Client: The target is the ribosomal silencing factor RsfS from Planctomycetota.

Target sequence: MIPEKEKKKAENFAVEMARLISDRHFSDVVVLDLCGQNPAVEYLVIATGTSDRQTRSVAEELVKEAKHTGFEAFGKAGCEQGRWILLDFVDVVVHLFESEFREYYDLELLWGDAKQIQWQEN

Starting antibody Fv: VH: QVQLQQSGAELVKPGASVKLSCKASGYTDPYSFTQWVKQRPGQGLEWIGEIQSLLGYLNYNQKFKGKATLTVDTSSSTAYMQLSSLTSEDSAVYYCANSLLYDEYWGQGTTLTVSS VL: DVVMTQTPLSLPVSLGDQASISCRSSQSLLTKKGNTFLHWYLQKPGQSPKLLIYKVSNRASGVPDRFSGSGSGTDFTLKISRVEAEDLGVYFCSQVLGGQQTFGGGTKLEIK

Predicted structure:
Amino acid sequence: MIPEKEKKKAENFAVEMARLISDRHFSDVVVLDLCGQNPAVEYLVIATGTSDRQTRSVAEELVKEAKHTGFEAFGKAGCEQGRWILLDFVDVVVHLFESEFREYYDLELLWGDAKQIQWQEN
Amino acid sequence: QVQLQQSGAELVKPGASVKLSCKASGYTDPYSFTQWVKQRPGQGLEWIGEIQSLLGYLNYNQKFKGKATLTVDTSSSTAYMQLSSLTSEDSAVYYCANSLLYDEYWGQGTTLTVSS
Amino acid sequence: DVVMTQTPLSLPVSLGDQASISCRSSQSLLTKKGNTFLHWYLQKPGQSPKLLIYKVSNRASGVPDRFSGSGSGTDFTLKISRVEAEDLGVYFCSQVLGGQQTFGGGTKLEIK
């Protein structure tokens, strides 16, 4: 669907977001390549925070930092209690969950055929 | 306060399809799930599946794949369940519920009768 | 598939009695993060089910403290310390694992 050059750019952005999120002490950080399973989204970044305030604060930081790489957020959403925040960067969607919320819905199983991308530096 | 209003009772013939609705009034969290539950007379509850309001994430009980199709129209705050190839086994009360974790709001139920 | 088995199927009581309902799962409900997503619902006559207890022992909003839940692993109990008329109906336990929910068969709490 998307040109290979643009897909690589989106992958690099997803990896950068995962590293920043990890640096902010989020846990269970995963980058998923949807491998064409969704016509609009190439990558998911999924992570677990410790509080709604941490999650909101880091979400704002991610939006600001993303502009430096040319990815502007086209959408931002969260539940009333801040337990699930979504950042929509078009080709990359970031999901920030509270731990219990992530486990209860087990959302990453819905993309069980997705390829996990190594995001950590060696 | 969220209230869920389900569509009225349905009497349908075997082999037909039916589309049940569940409309929310008041605020619902866009990331909440609408789940559907079947209750046959004198029997317990069966979870059918759920659909997430904003992104449309779907999760079905395997038993109901091919029988039930869940959709949502966020502009009207209405969730739908279509049941296909109806048989007498599909005669039941069907409930919708909207939830985000343990904050749950239930509809009043819709009675479906499949009769030849 | 996780099967939830409730006992008893019917529980006749007098008002003011203590009541106890058992729920057993076919596999442990303890998750990797230490959660147990075991819930109790009450369906009063002519009404939809309503969440009563979540995660074994937490009362939902507006639920009186005469309701308590306990248990772990595969064995769970709902207790009502002093049954009132408004408590009558059918109680269901339920579980959520891997995003899939299943319900027990129900226990009817009724007046002797």

Consultant: Every structure and every effect on binding here comes from computational prediction, not measurement.

Client: The first step is H:L58R, numbering sequentially along each chain, with H: for heavy, L: for light and no prefix for the target. What happens?

Consultant: Predicted binding is unchanged. This CDR-H2 leucine only grazes L110, and arginine finds no lasting partner, so the position seems to contribute little. The parent sequence keeps leucine.

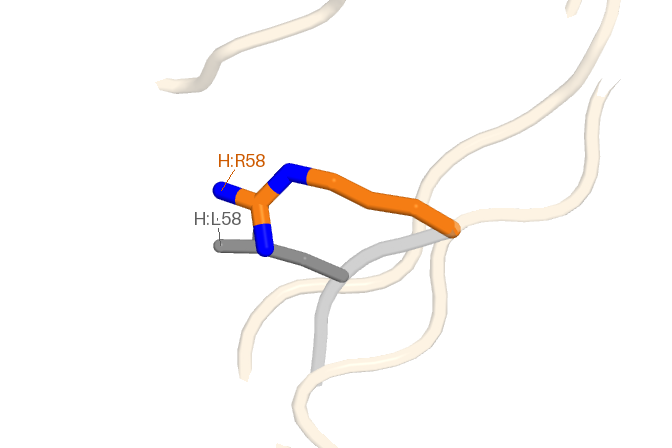
H:L58R, with no target residue near enough to draw; close-ups show the old side chain in gray, the new in orange and target residues in blue. Throughout, dashed lines are the polar contacts of just the one model drawn; the text follows the consensus of the predictions, so the two can differ.

Client: What about H:L101R in CDR-H3?

Consultant: It is computed to be neutral, so leucine stays. Leucine lies against R83, F101, Y104 and Y105. Arginine keeps the F101 contact and the backbone hydrogen bond to Y105, and its new hydrogen bond to Q81 may offset the lost packing.

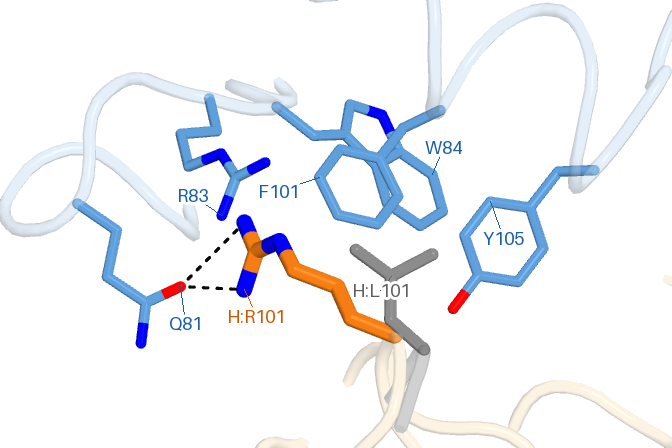
H:L101R near Q81, R83, W84, F101 and Y105, with the old binder laid onto the new pose.

Client: And next door, H:L100I?

Consultant: Predicted binding stays about the same. Isoleucine gives up C79 but still meets F101, while nearby contacts are both gained and lost. Either hydrophobic shape appears to serve, and the mutation is not kept.

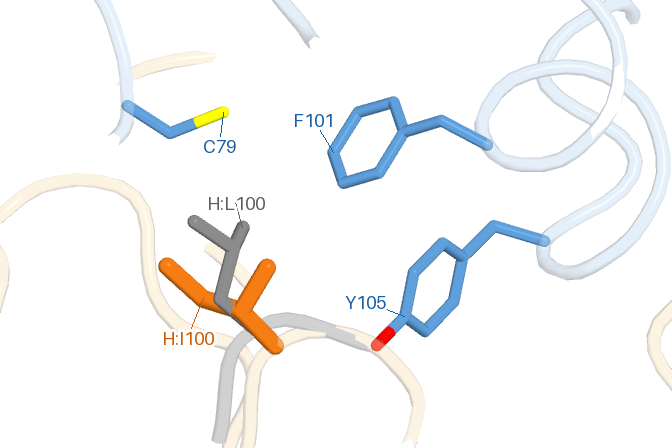
H:L100I beside C79, F101 and Y105.

Client: How does H:Y31S fare in CDR-H1?

Consultant: Predicted binding is improved, and the mutation enters the parent sequence. Tyrosine spreads across A77, G78, W84 and L86, whereas serine touches only W84. However, H:P30 now reaches A77, H:L54 reaches L86 and H:Y57 reaches L107. Removing the bulky ring may let its neighbors settle against the target.

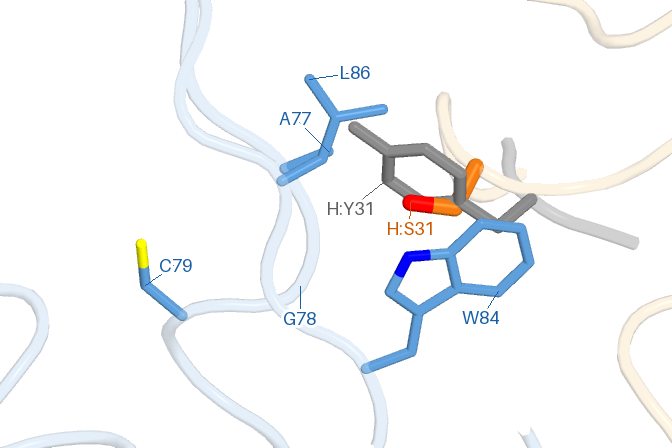
H:Y31S with A77, G78, C79, W84 and L86.

Client: What does H:Y57L do in CDR-H2?

Consultant: It reduces predicted binding. Tyrosine hydrogen-bonds to H95 and nestles against H95, L107 and W111. Leucine retains L107 and W111 but has no hydroxyl and loses H95, which probably matters. Farther away, the backbone hydrogen bond from L:K32 to E103 also disappears. Tyrosine stays.

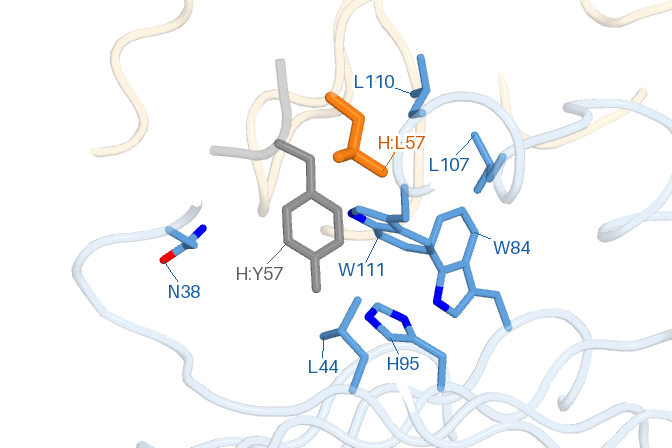
H:Y57L among N38, L44, W84, H95, L107, L110 and W111.

Client: And H:Y57T at the same position?

Consultant: This is computed to be unfavorable too, and is dropped. Threonine has a hydroxyl but is apparently too short to deliver it to H95, and it merely brushes L107 and L110. The L:K32 bond is again lost.

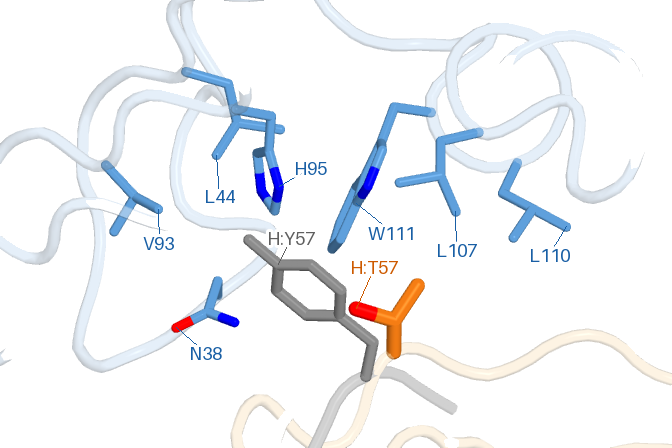
H:Y57T among N38, L44, V93, H95, L107, L110 and W111.

Client: On the light chain, what comes of L:T31S?

Consultant: Predicted binding is unaffected. Both residues touch E103 and hydrogen-bond to it from CDR-L1, suggesting that threonine's extra methyl adds little. The parent sequence remains as it is.

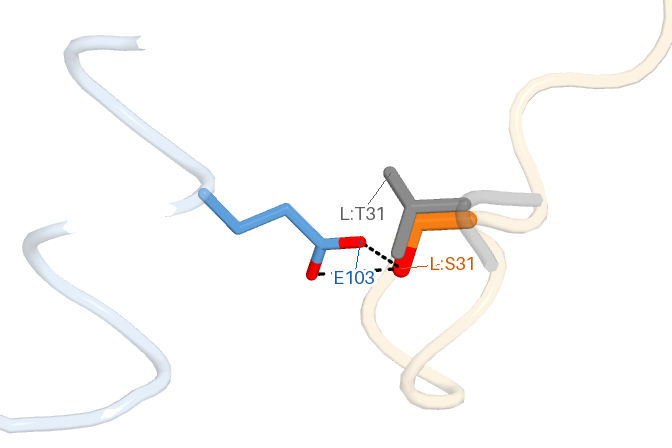
L:T31S next to E103.

Client: Back in CDR-H3, what about H:Y102V?

Consultant: Predicted binding is reduced, so tyrosine is retained. It hydrogen-bonds to E100 and rests against E100 and Y104 on a target helix. The short, nonpolar valine makes no steady contact, and the hydrogen bond from L:H39 to Y104 goes as well. Reach, the hydroxyl or both could account for the difference.

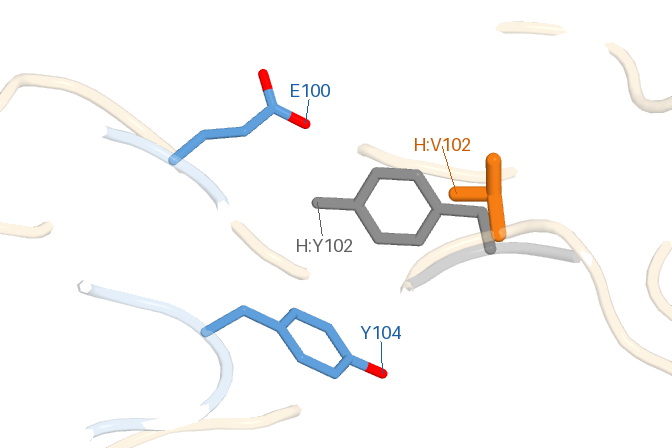
H:Y102V facing E100 and Y104.

Client: How does H:Y57M turn out?

Consultant: The mutation is computed to be unfavorable and is set aside. Methionine reaches W84 and W111 but loses H95 and L107, and the L:K32 bond goes too. With leucine and threonine, this suggests that neither hydrophobic bulk nor a short hydroxyl side chain can replace tyrosine.

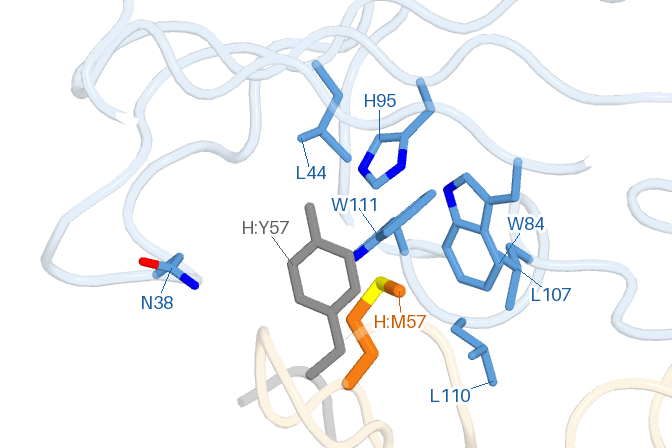
H:Y57M among N38, L44, W84, H95, L107, L110 and W111.

Client: And changing the new serine, with H:S31A?

Consultant: Predicted binding holds level, and serine stays. Alanine touches W84 just as serine does, so the earlier gain likely reflects small size rather than serine's hydroxyl.

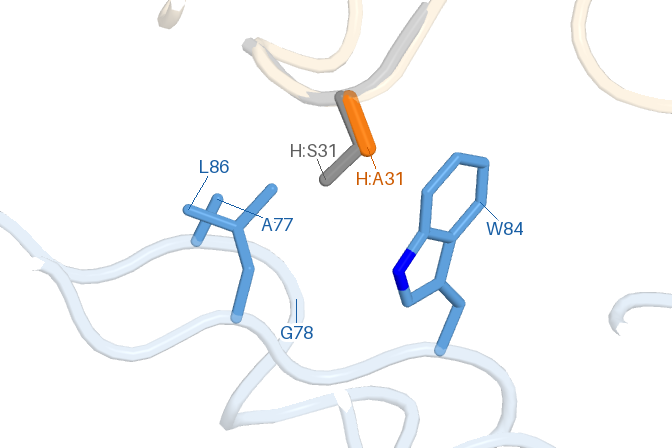
H:S31A with A77, G78, W84 and L86.

Client: What is the effect of H:L55Q in CDR-H2?

Consultant: It reduces predicted binding. Leucine covers L86 and V93 on the target's strands, a nonpolar patch that probably suits an amide poorly. Glutamine sits against W84 instead, and CDR-H1 trades contacts at A77 and W84 for Q81 and F101. The parent sequence keeps leucine.

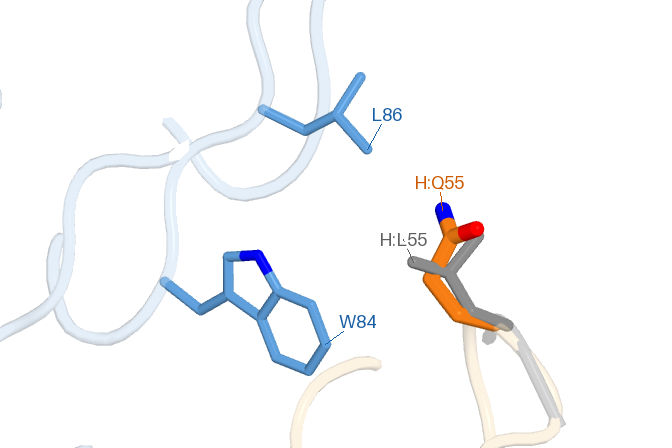
H:L55Q near W84 and L86, with the old binder laid onto the new pose.

Client: What about L:V96I in CDR-L3?

Consultant: It is computed to be neutral and is not carried forward. Valine and isoleucine both lean on Y104, and the extra carbon finds no new partner.

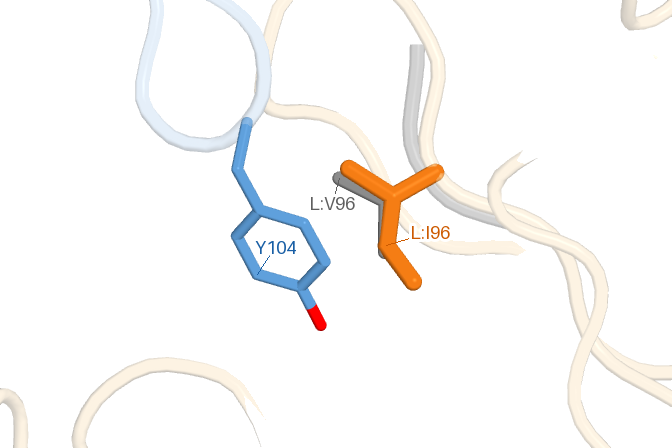
L:V96I beside Y104.

Client: And H:L54M in CDR-H2?

Consultant: This is computed to be favorable, and it joins the parent sequence. Leucine contacts only L86, while methionine keeps L86 and extends to G75 and K76. Its neighbor H:L55 also gains D88. The longer, flexible side chain plausibly fits better along these strands.

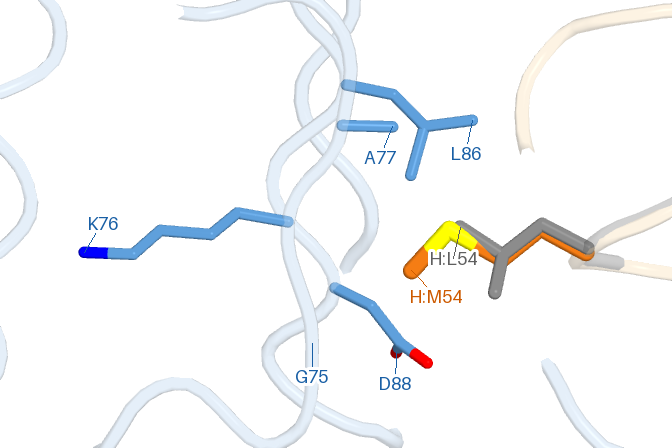
H:L54M with G75, K76, A77, L86 and D88.

Client: What happens with L:H39F in CDR-L1?

Consultant: Predicted binding is unchanged, so histidine remains. Its hydrogen bond to Y104 gives way to packing by phenylalanine against the same residue, apparently an even trade.

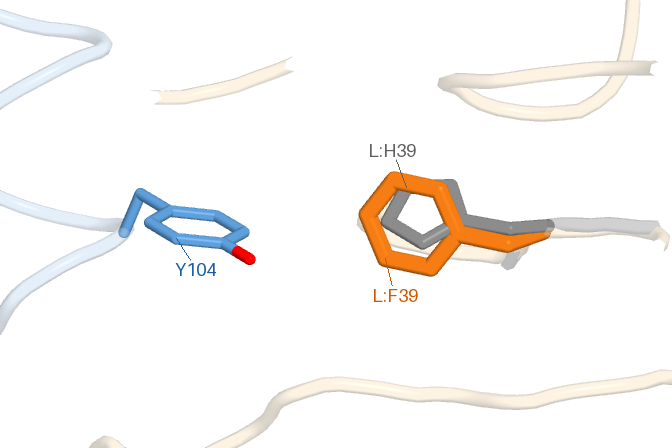
L:H39F next to Y104.

Client: Which design comes out best overall?

Consultant: The one carrying H:Y31S and H:L54M, whose predicted binding is improved over the start and whose interface is modelled with confidence.

Final sequence: VH: QVQLQQSGAELVKPGASVKLSCKASGYTDPSSFTQWVKQRPGQGLEWIGEIQSMLGYLNYNQKFKGKATLTVDTSSSTAYMQLSSLTSEDSAVYYCANSLLYDEYWGQGTTLTVSS VL: DVVMTQTPLSLPVSLGDQASISCRSSQSLLTKKGNTFLHWYLQKPGQSPKLLIYKVSNRASGVPDRFSGSGSGTDFTLKISRVEAEDLGVYFCSQVLGGQQTFGGGTKLEIK

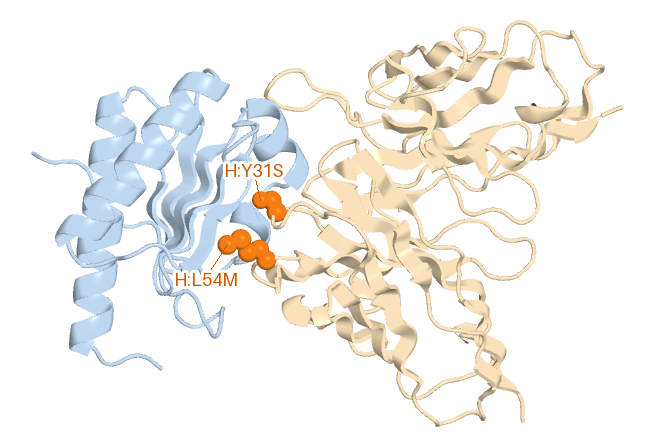
The final complex, with the target in pale blue, the binder in pale orange and the side chains that differ from the start as orange spheres.

Client: So what does this target want from a binder?

Consultant: On its strands, the predictions favor a small residue at H:31 beside W84, methionine at H:54 reaching G75, K76 and L86, and leucine at H:55 over L86 and V93. They favor tyrosines at H:57, for H95, L107 and W111, and at H:102, for E100 and Y104.

Around that helix, H:L100 and H:L101 cover F101, while L:F37 and L:V96 meet Y104. L:T31 and L:N35 hydrogen-bond to E103, and L:K33 and L:K55 form salt bridges with D28 and E100, although of these polar partners only L:T31 is varied here. H:58, H:100, H:101, L:31, L:39 and L:96 each tolerate the substitution tried, with no predicted gain.

The predictions argue against a bulky ring at H:31, a polar amide at H:55, and nonaromatic replacements for the tyrosines at H:57 and H:102.